# An antibody against a KARI Rossmann domain, side chain by side chain

An arginine sits in a loop at this binding site, with aspartates a few residues along and hydrophobic side chains nearby. The target is a KARI N-terminal Rossmann domain-containing protein from Bacillales, and the binder is an antibody Fv. Every structure and binding outcome here is computed, and none has been tested by experiment.

Target sequence: MYQAEQLHIPDYLHGKTIAILGYSDEGKEYAQLLREHQISVVIGLRPVDDVWAEAEGDGFDVRTLWEAVESASIIQVW

Starting antibody: VH: EVQLQESGPGLVKPSETLSLTCTVSGDSVSRRPWNWIRQPPGRALEWMGYITSSGSTGYSLSLRSRITISRDTSKNQYSLRLSSVTAADTAMYYCALQDNKGFTSYYWGQGTTVTVSS VL: DIVLTQSPSSLSASVGDRVTITCRASESISEDDNILVHWFQQKPGKAPKLLIYLTPFLASGVPSRFSGSGSGTDFTLTISSLQPEDFATYYCQQVLDYTETFGQGTKLEIK

Folding the sequences together gives this model.
Amino acid sequence: MYQAEQLHIPDYLHGKTIAILGYSDEGKEYAQLLREHQISVVIGLRPVDDVWAEAEGDGFDVRTLWEAVESASIIQVW
Amino acid sequence: EVQLQESGPGLVKPSETLSLTCTVSGDSVSRRPWNWIRQPPGRALEWMGYITSSGSTGYSLSLRSRITISRDTSKNQYSLRLSSVTAADTAMYYCALQDNKGFTSYYWGQGTTVTVSS
Amino acid sequence: DIVLTQSPSSLSASVGDRVTITCRASESISEDDNILVHWFQQKPGKAPKLLIYLTPFLASGVPSRFSGSGSGTDFTLTISSLQPEDFATYYCQQVLDYTETFGQGTKLEIK
Repeated sequence: MYQAEQLHIPDYLHGKTIAILGYSDEGKEYAQLLREHQISVVIGLRPVDDVWAEAEGDGFDVRTLWEAVESASIIQVW
Repeated sequence: EVQLQESGPGLVKPSETLSLTCTVSGDSVSRRPWNWIRQPPGRALEWMGYITSSGSTGYSLSLRSRITISRDTSKNQYSLRLSSVTAADTAMYYCALQDNKGFTSYYWGQGTTVTVSS
Repeated sequence: DIVLTQSPSSLSASVGDRVTITCRASESISEDDNILVHWFQQKPGKAPKLLIYLTPFLASGVPSRFSGSGSGTDFTLTISSLQPEDFATYYCQQVLDYTETFGQGTKLEIK
């Protein structure tokens, strides 16, 4: 799996806000890594998505999809 | 793997209620937002509405006065009722799910044709 | 609700052509709103197939000749080199937080 061997923080992410759309297992792991490196991250979900409560419970800033896109310099899906 | 299967009568008389059921396997109907989408012959896809994990529903404005979506957690099914049907409601009806963990998958049932005719 | 208008409604093209289909959100309720879109391919008698999700992202198993782009209210689907299996009807779908409306479709035919 690509992310297991190559998951790292590129230099260009520092100082930026990253939006992760969705809350997959891979996306969750990368969001945790970003947070550990003090990179601002938001999780974008629909209000009807049941994983919204899970992402908030993990301590992430969860926004609607467009709010996440507007607040971020870089958009990722995992 | 999530699988969706529509069932219900293929023929409904005008002014009566169209009633369909979607049987879900590989996931719980108590989770996820579950959708109904239809397509009249030779026409565009039309999103009809959803039911959420909490049991809340959202409906398209054009159908809001005639549509009810509900679920039966003991059978792992969700259902569509559309009242006061006319020939314009003749369509292929799909149950559907947008996966919301990564948004990478969109699951569709096989579809079931409903004809509104006397 | 947002209305999605696709252009063109139909087109004819030859194998090997580059094809672009557009999707534009209405200015009624969402005049200043930005959206994200999915693109679906549908062949007669079959359920739609997801091609592109959340604007530029390629769905699993979809050939790289398909690409999506756009922002705000204007979006495109591009097929870089048309293949015989690509003749189908294509739909955009808005992915707003509350509704999942579809465009009216674009029918792509072999010339």

Numbering runs sequentially along each chain and follows no antibody scheme. Each design is made from, and compared with, the parent sequence, meaning the best so far.

## CDR-H3 and the loops around the arginine

Heavy-chain Q98 rests against that arginine, the target's R46. Does Q98L send predicted binding up, down, or nowhere? Down. The variant has no reliable pose, though a leucine may be too greasy a neighbor for a charged group.

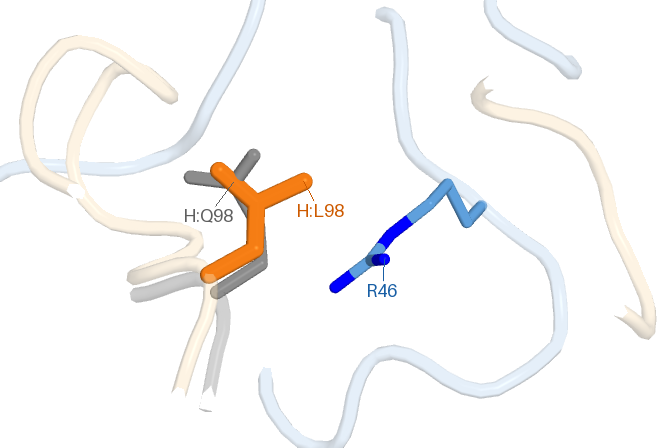
Heavy-chain Q98L beside R46, with the old side chain in gray, the new one in orange and the target in blue. Each close-up shows one of several predicted models, with close polar atoms joined by dashes; only those that persist from model to model count as bonds in the text.

Heavy-chain N100 hydrogen-bonds to the target's D49 and D50, while K101 pairs backbones with Y23 and S24 and touches V51. Does N100G+K101R raise, lower, or preserve predicted binding? It raises it greatly, and this becomes the parent sequence.

G100 bonds through its backbone to Y23 and D49. R101 keeps the S24 bond and V51 contact, engages Y23 and forms a salt bridge with the target's E54. Heavy-chain R32 gains a salt bridge to D50, although heavy-chain D99 now sits near that like charge. Glycine's flexibility and arginine's reach may both help, but their contributions cannot be separated.

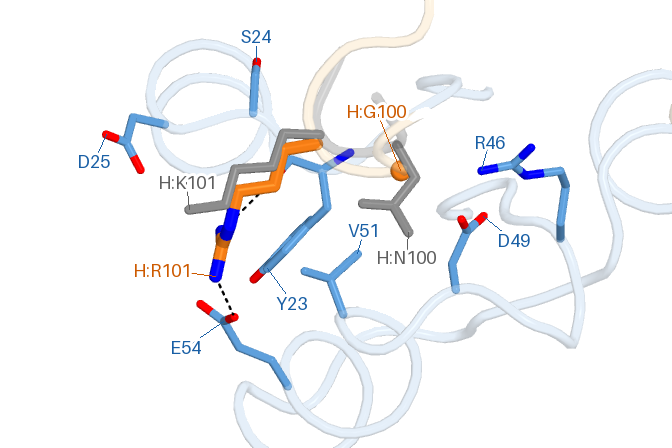
Heavy-chain N100G+K101R near the target's Y23, S24, D49, V51 and E54.

## The edges of the site

Light-chain F57 lies against the target's V77. Would F57K be a predicted upgrade? No, a downgrade. The lysine still touches V77 and bonds to its backbone, and the light chain gains contacts with W66 and I75, but heavy-chain G100 loses its bonds to Y23 and D49. The shifted pose seems a poor trade.

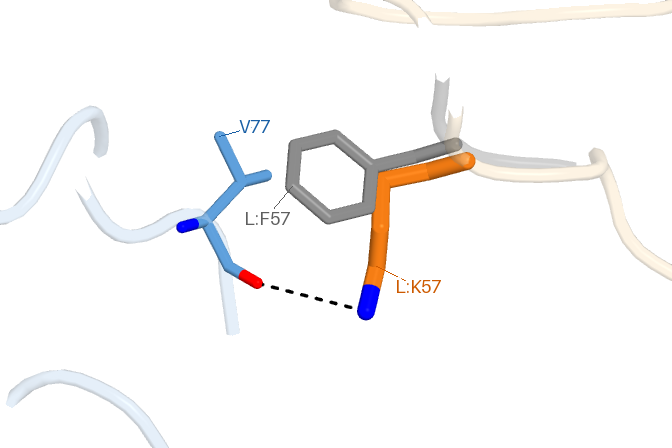
Light-chain F57K near the target's V77, with the old binder laid onto the new pose.

Heavy-chain R31 forms a salt bridge with the target's D50. Is R31Y predicted to be beneficial, detrimental, or neutral? Strongly detrimental. The tyrosine finds no lasting contact. Heavy-chain S53 picks up a hydrogen bond to D50, apparently a poor replacement for a charge pair.

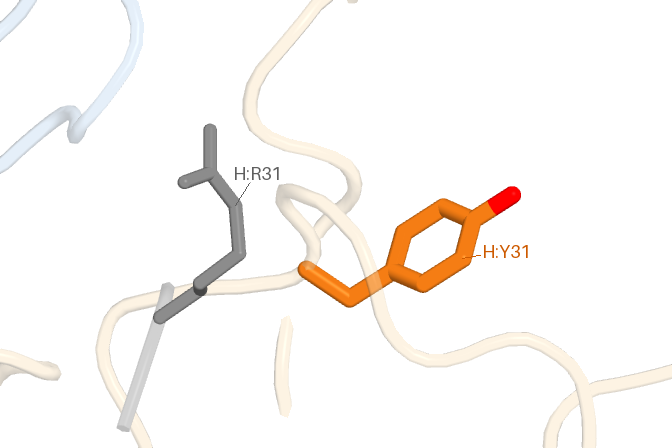
Heavy-chain R31Y, with the old binder laid onto the new pose and no target residue close enough to draw.

## Around the target's L65 and W66

Light-chain V95 only grazes the target's R46 and L65. Does modelled binding go up, go down, or stay flat with V95Q? Sharply down, with no dependable pose. Such faint contacts do not explain the drop; perhaps a longer, polar side chain does not fit here.

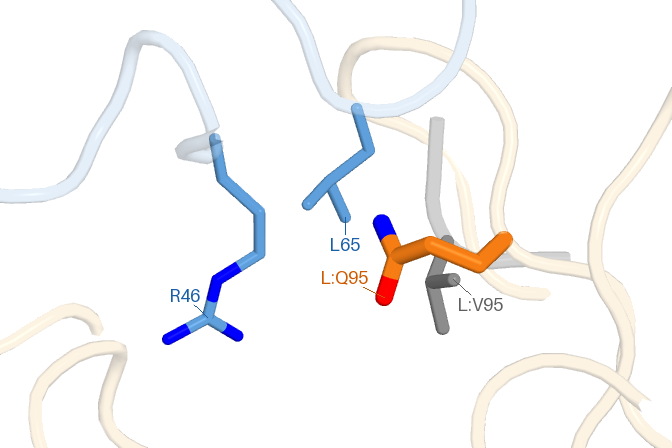
Light-chain V95Q beside the target's R46 and L65.

Heavy-chain F103 nestles against the target's L21, G22, R46 and L65, and light-chain N34 leans on W66. What does heavy-chain F103G + light-chain N34I do to predicted binding? It lowers it severely, and the antibody cannot be placed with confidence. Losing the ring probably leaves a gap, but N34I may share the blame.

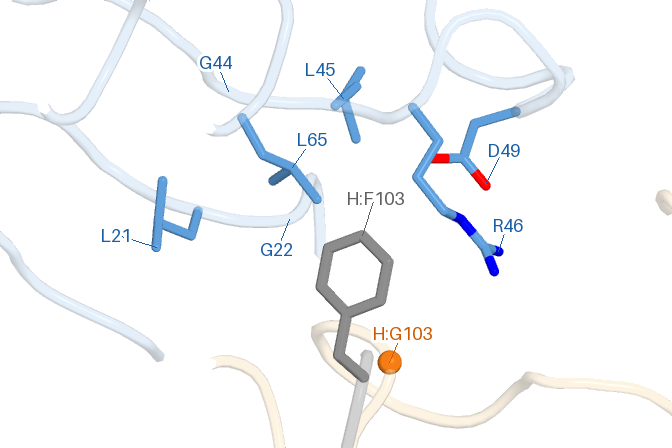
Heavy-chain F103G near the target's L21, G22, R46 and L65, with the variant laid onto the earlier design's pose.

Light-chain L36 touches the target's L65 and W66, and F57 covers V77. Would swapping in L36R+F57L improve the prediction? No, it is a major downgrade, and the pose is uncertain. A charge against a hydrophobic helix could be costly, as could losing the ring at 57.

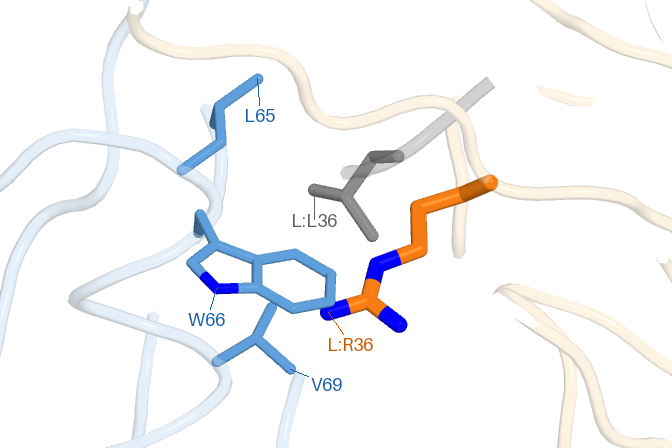
Light-chain L36R beside the target's L65, W66 and V69.

## The R46 loop and the L21 strand

Heavy-chain Y50 sits on the target's V48, and in the parent sequence heavy-chain Q98 makes a backbone hydrogen bond to R46. Which label suits the computed effect of Y50N+Q98H: beneficial, detrimental, or neutral? Detrimental, by a wide margin. H98 keeps that bond and adds contact with R46, but N50 lets go of V48 and heavy-chain G100 loses its bond to D49. Uncovering V48 is a plausible cause, though neither substitution is tried alone.

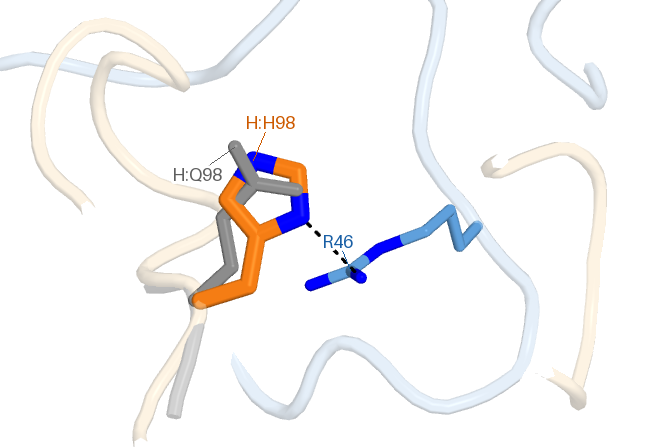
Heavy-chain Q98H beside the target's R46.

Light-chain L54 presses on the target's L21 and L65. Is predicted binding up, down, or flat with L54I? Far down, and no convincing pose emerges. Isoleucine is just as hydrophobic but branches nearer the backbone, which suggests that shape matters here.

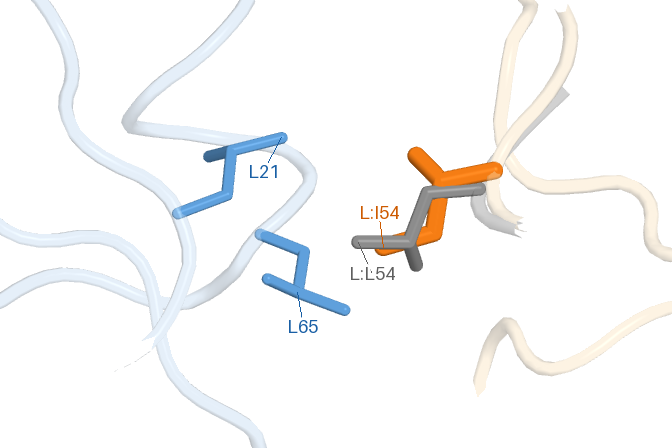
Light-chain L54I beside the target's L21 and L65.

Heavy-chain S53 just brushes the target's D50. Is S53N expected to raise, lower, or preserve binding? It lowers it. The asparagine lies against D50 without forming a hydrogen bond, and the contacts offer no clear reason for the loss.

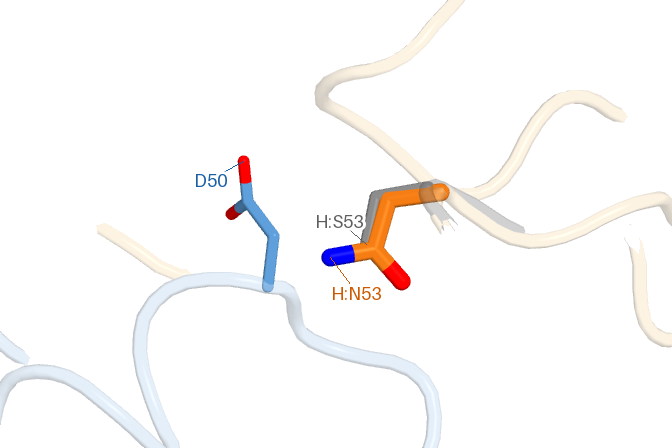
Heavy-chain S53N beside the target's D50.

Heavy-chain P33 touches the target's V48, while heavy-chain F103 sits among L21, G22, R46 and L65. Would P33K+F103M count as a predicted upgrade? No, a steep downgrade with no trustworthy pose. Either a charge beside V48 or a flexible chain in place of the ring could be responsible.

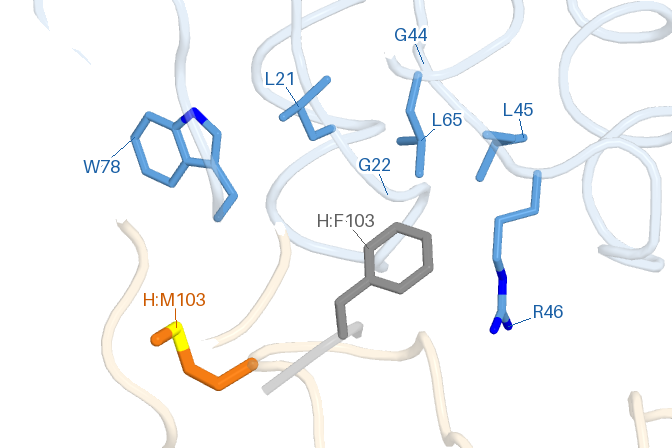
Heavy-chain F103M near the target's L21, G22, R46 and L65, with the variant laid onto the earlier design's pose.

How about heavy-chain F103R alone, replacing the ring in that same pocket: does the prediction call it beneficial, detrimental, or neutral? Highly detrimental, again without a settled pose. A positive charge probably sits badly between two leucines and the target's own R46.

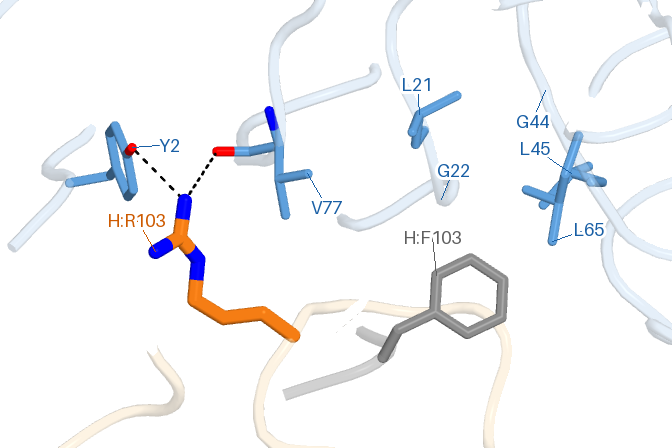
Heavy-chain F103R near the target's L21, G22, L45 and L65.

## Where the light chain meets the leucines and V77

Light-chain L54 contacts the target's L21 and L65, and light-chain Y98 rests on P47. Which way does L54F+Y98P move predicted binding, if at all? A long way down. F54 still reaches both leucines, while P98 has no consistent contact. The lost P47 contact, a stiffened loop or a poorer fit at 54 could each contribute.

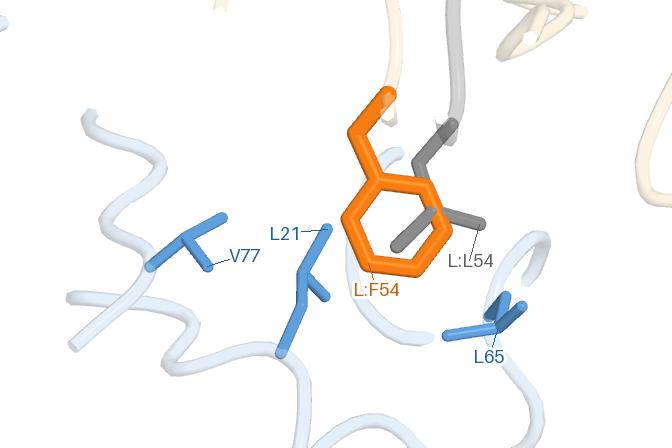
Light-chain L54F near the target's L21, L65 and V77.

Consider light-chain F57Y, which adds a hydroxyl to the ring lying on the target's V77. Does modelled binding rise, fall, or hold? It falls heavily, and the pose becomes unreliable. Together with F57K, this suggests that the spot prefers a wholly nonpolar side chain, though it is unclear why tyrosine costs more than lysine.

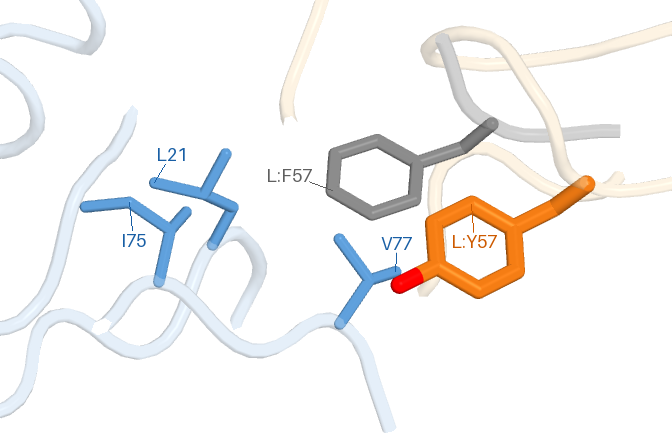
Light-chain F57Y near the target's L21, I75 and V77.

## The G22 pocket and the neighboring helix

Suppose heavy-chain F103, with its contacts to the target's L21, G22, R46 and L65, becomes leucine. Is F103L a predicted upgrade? No, a large downgrade. Leucine keeps L21 and G22 but loses R46 and L65, so it seems too small to span the pocket.

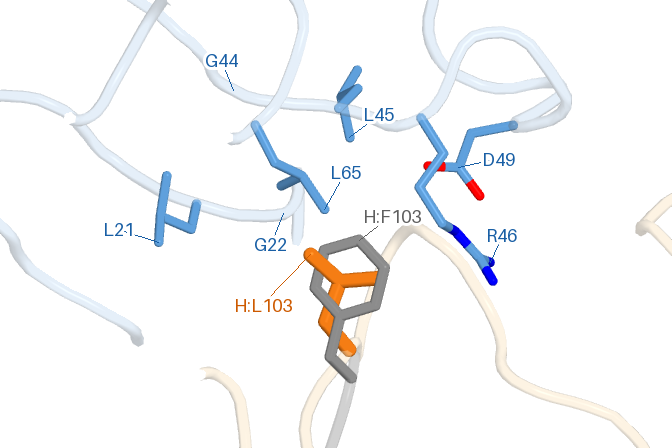
Heavy-chain F103L among the target's L21, G22, R46 and L65.

Light-chain L36 meets the target's L65 and W66, and light-chain Y98 meets P47. Is L36V+Y98L beneficial, detrimental, or neutral for predicted binding? Very detrimental. V36 no longer holds on to the helix, and L98 only skims P47. Both smaller side chains appear to fall short, and their costs cannot be told apart.

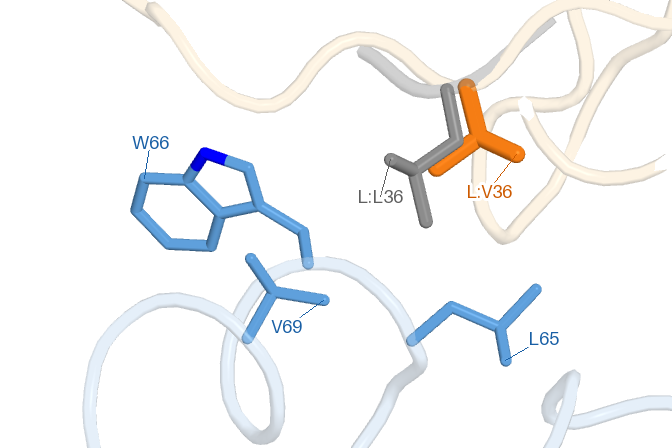
Light-chain L36V near the target's L65, W66 and V69.

Heavy-chain F103Y adds a hydroxyl to the ring that touches the target's L21, G22, R46 and L65. Does predicted binding go up, go down, or stay flat? Up, and the substitution joins the parent sequence.

Tyrosine keeps those contacts, extends to L45 and D49, and hydrogen-bonds to D49 and the backbone of R46. Heavy-chain D99 also no longer sits close to D50. The pocket seems to suit an aromatic ring with a polar tip.

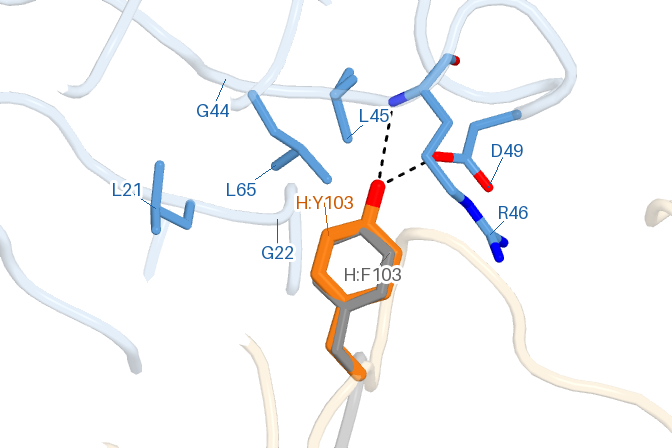
Heavy-chain F103Y among the target's L21, G22, L45, R46, D49 and L65.

## What this target wants

The best design carries heavy-chain N100G+K101R+F103Y. It is predicted to bind far better than the starting antibody, with moderate confidence in the modelled interface.

Final antibody: VH: EVQLQESGPGLVKPSETLSLTCTVSGDSVSRRPWNWIRQPPGRALEWMGYITSSGSTGYSLSLRSRITISRDTSKNQYSLRLSSVTAADTAMYYCALQDGRGYTSYYWGQGTTVTVSS VL: DIVLTQSPSSLSASVGDRVTITCRASESISEDDNILVHWFQQKPGKAPKLLIYLTPFLASGVPSRFSGSGSGTDFTLTISSLQPEDFATYYCQQVLDYTETFGQGTKLEIK

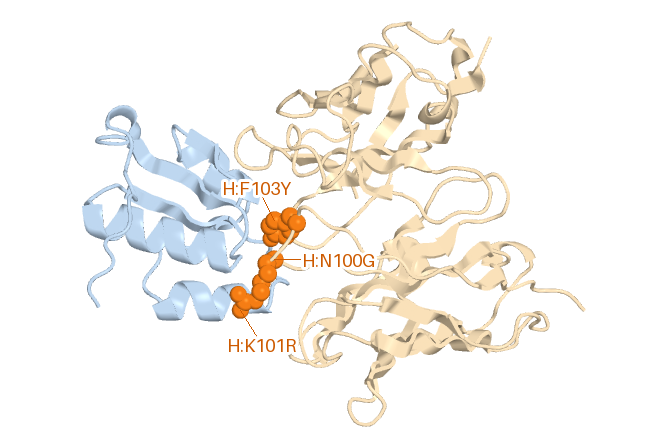
The final complex, with the target in pale blue, the binder in pale orange and the side chains that differ from the start as orange spheres.

The predictions favor an aromatic ring at heavy-chain 103, ideally tyrosine, spanning the target's L21 to R46 and bonding to D49. They also favor heavy-chain G100 and R101 as a pair, although R101 keeps only its V51 contact in the final model. Heavy-chain R31 and R32 meet D50 with positive charge, while heavy-chain Q98 and light-chain E100 give R46 polar partners.

The rest is largely hydrophobic. Heavy-chain P33 and Y50 cover V48, light-chain L36 and L54 fit against L21, L65 and W66, and light-chain F57 lies on I75 and V77. The evidence is clearest for L54 and F57, which are changed on their own.

The predictions argue against shrinking or charging heavy-chain 103, removing the charge at heavy-chain 31, and putting polar groups at light-chain 57 or 95. Even mild-looking substitutions need care: adding a hydroxyl to phenylalanine is predicted to help at heavy-chain 103, where it finds hydrogen-bond partners, and to hurt badly at light-chain 57.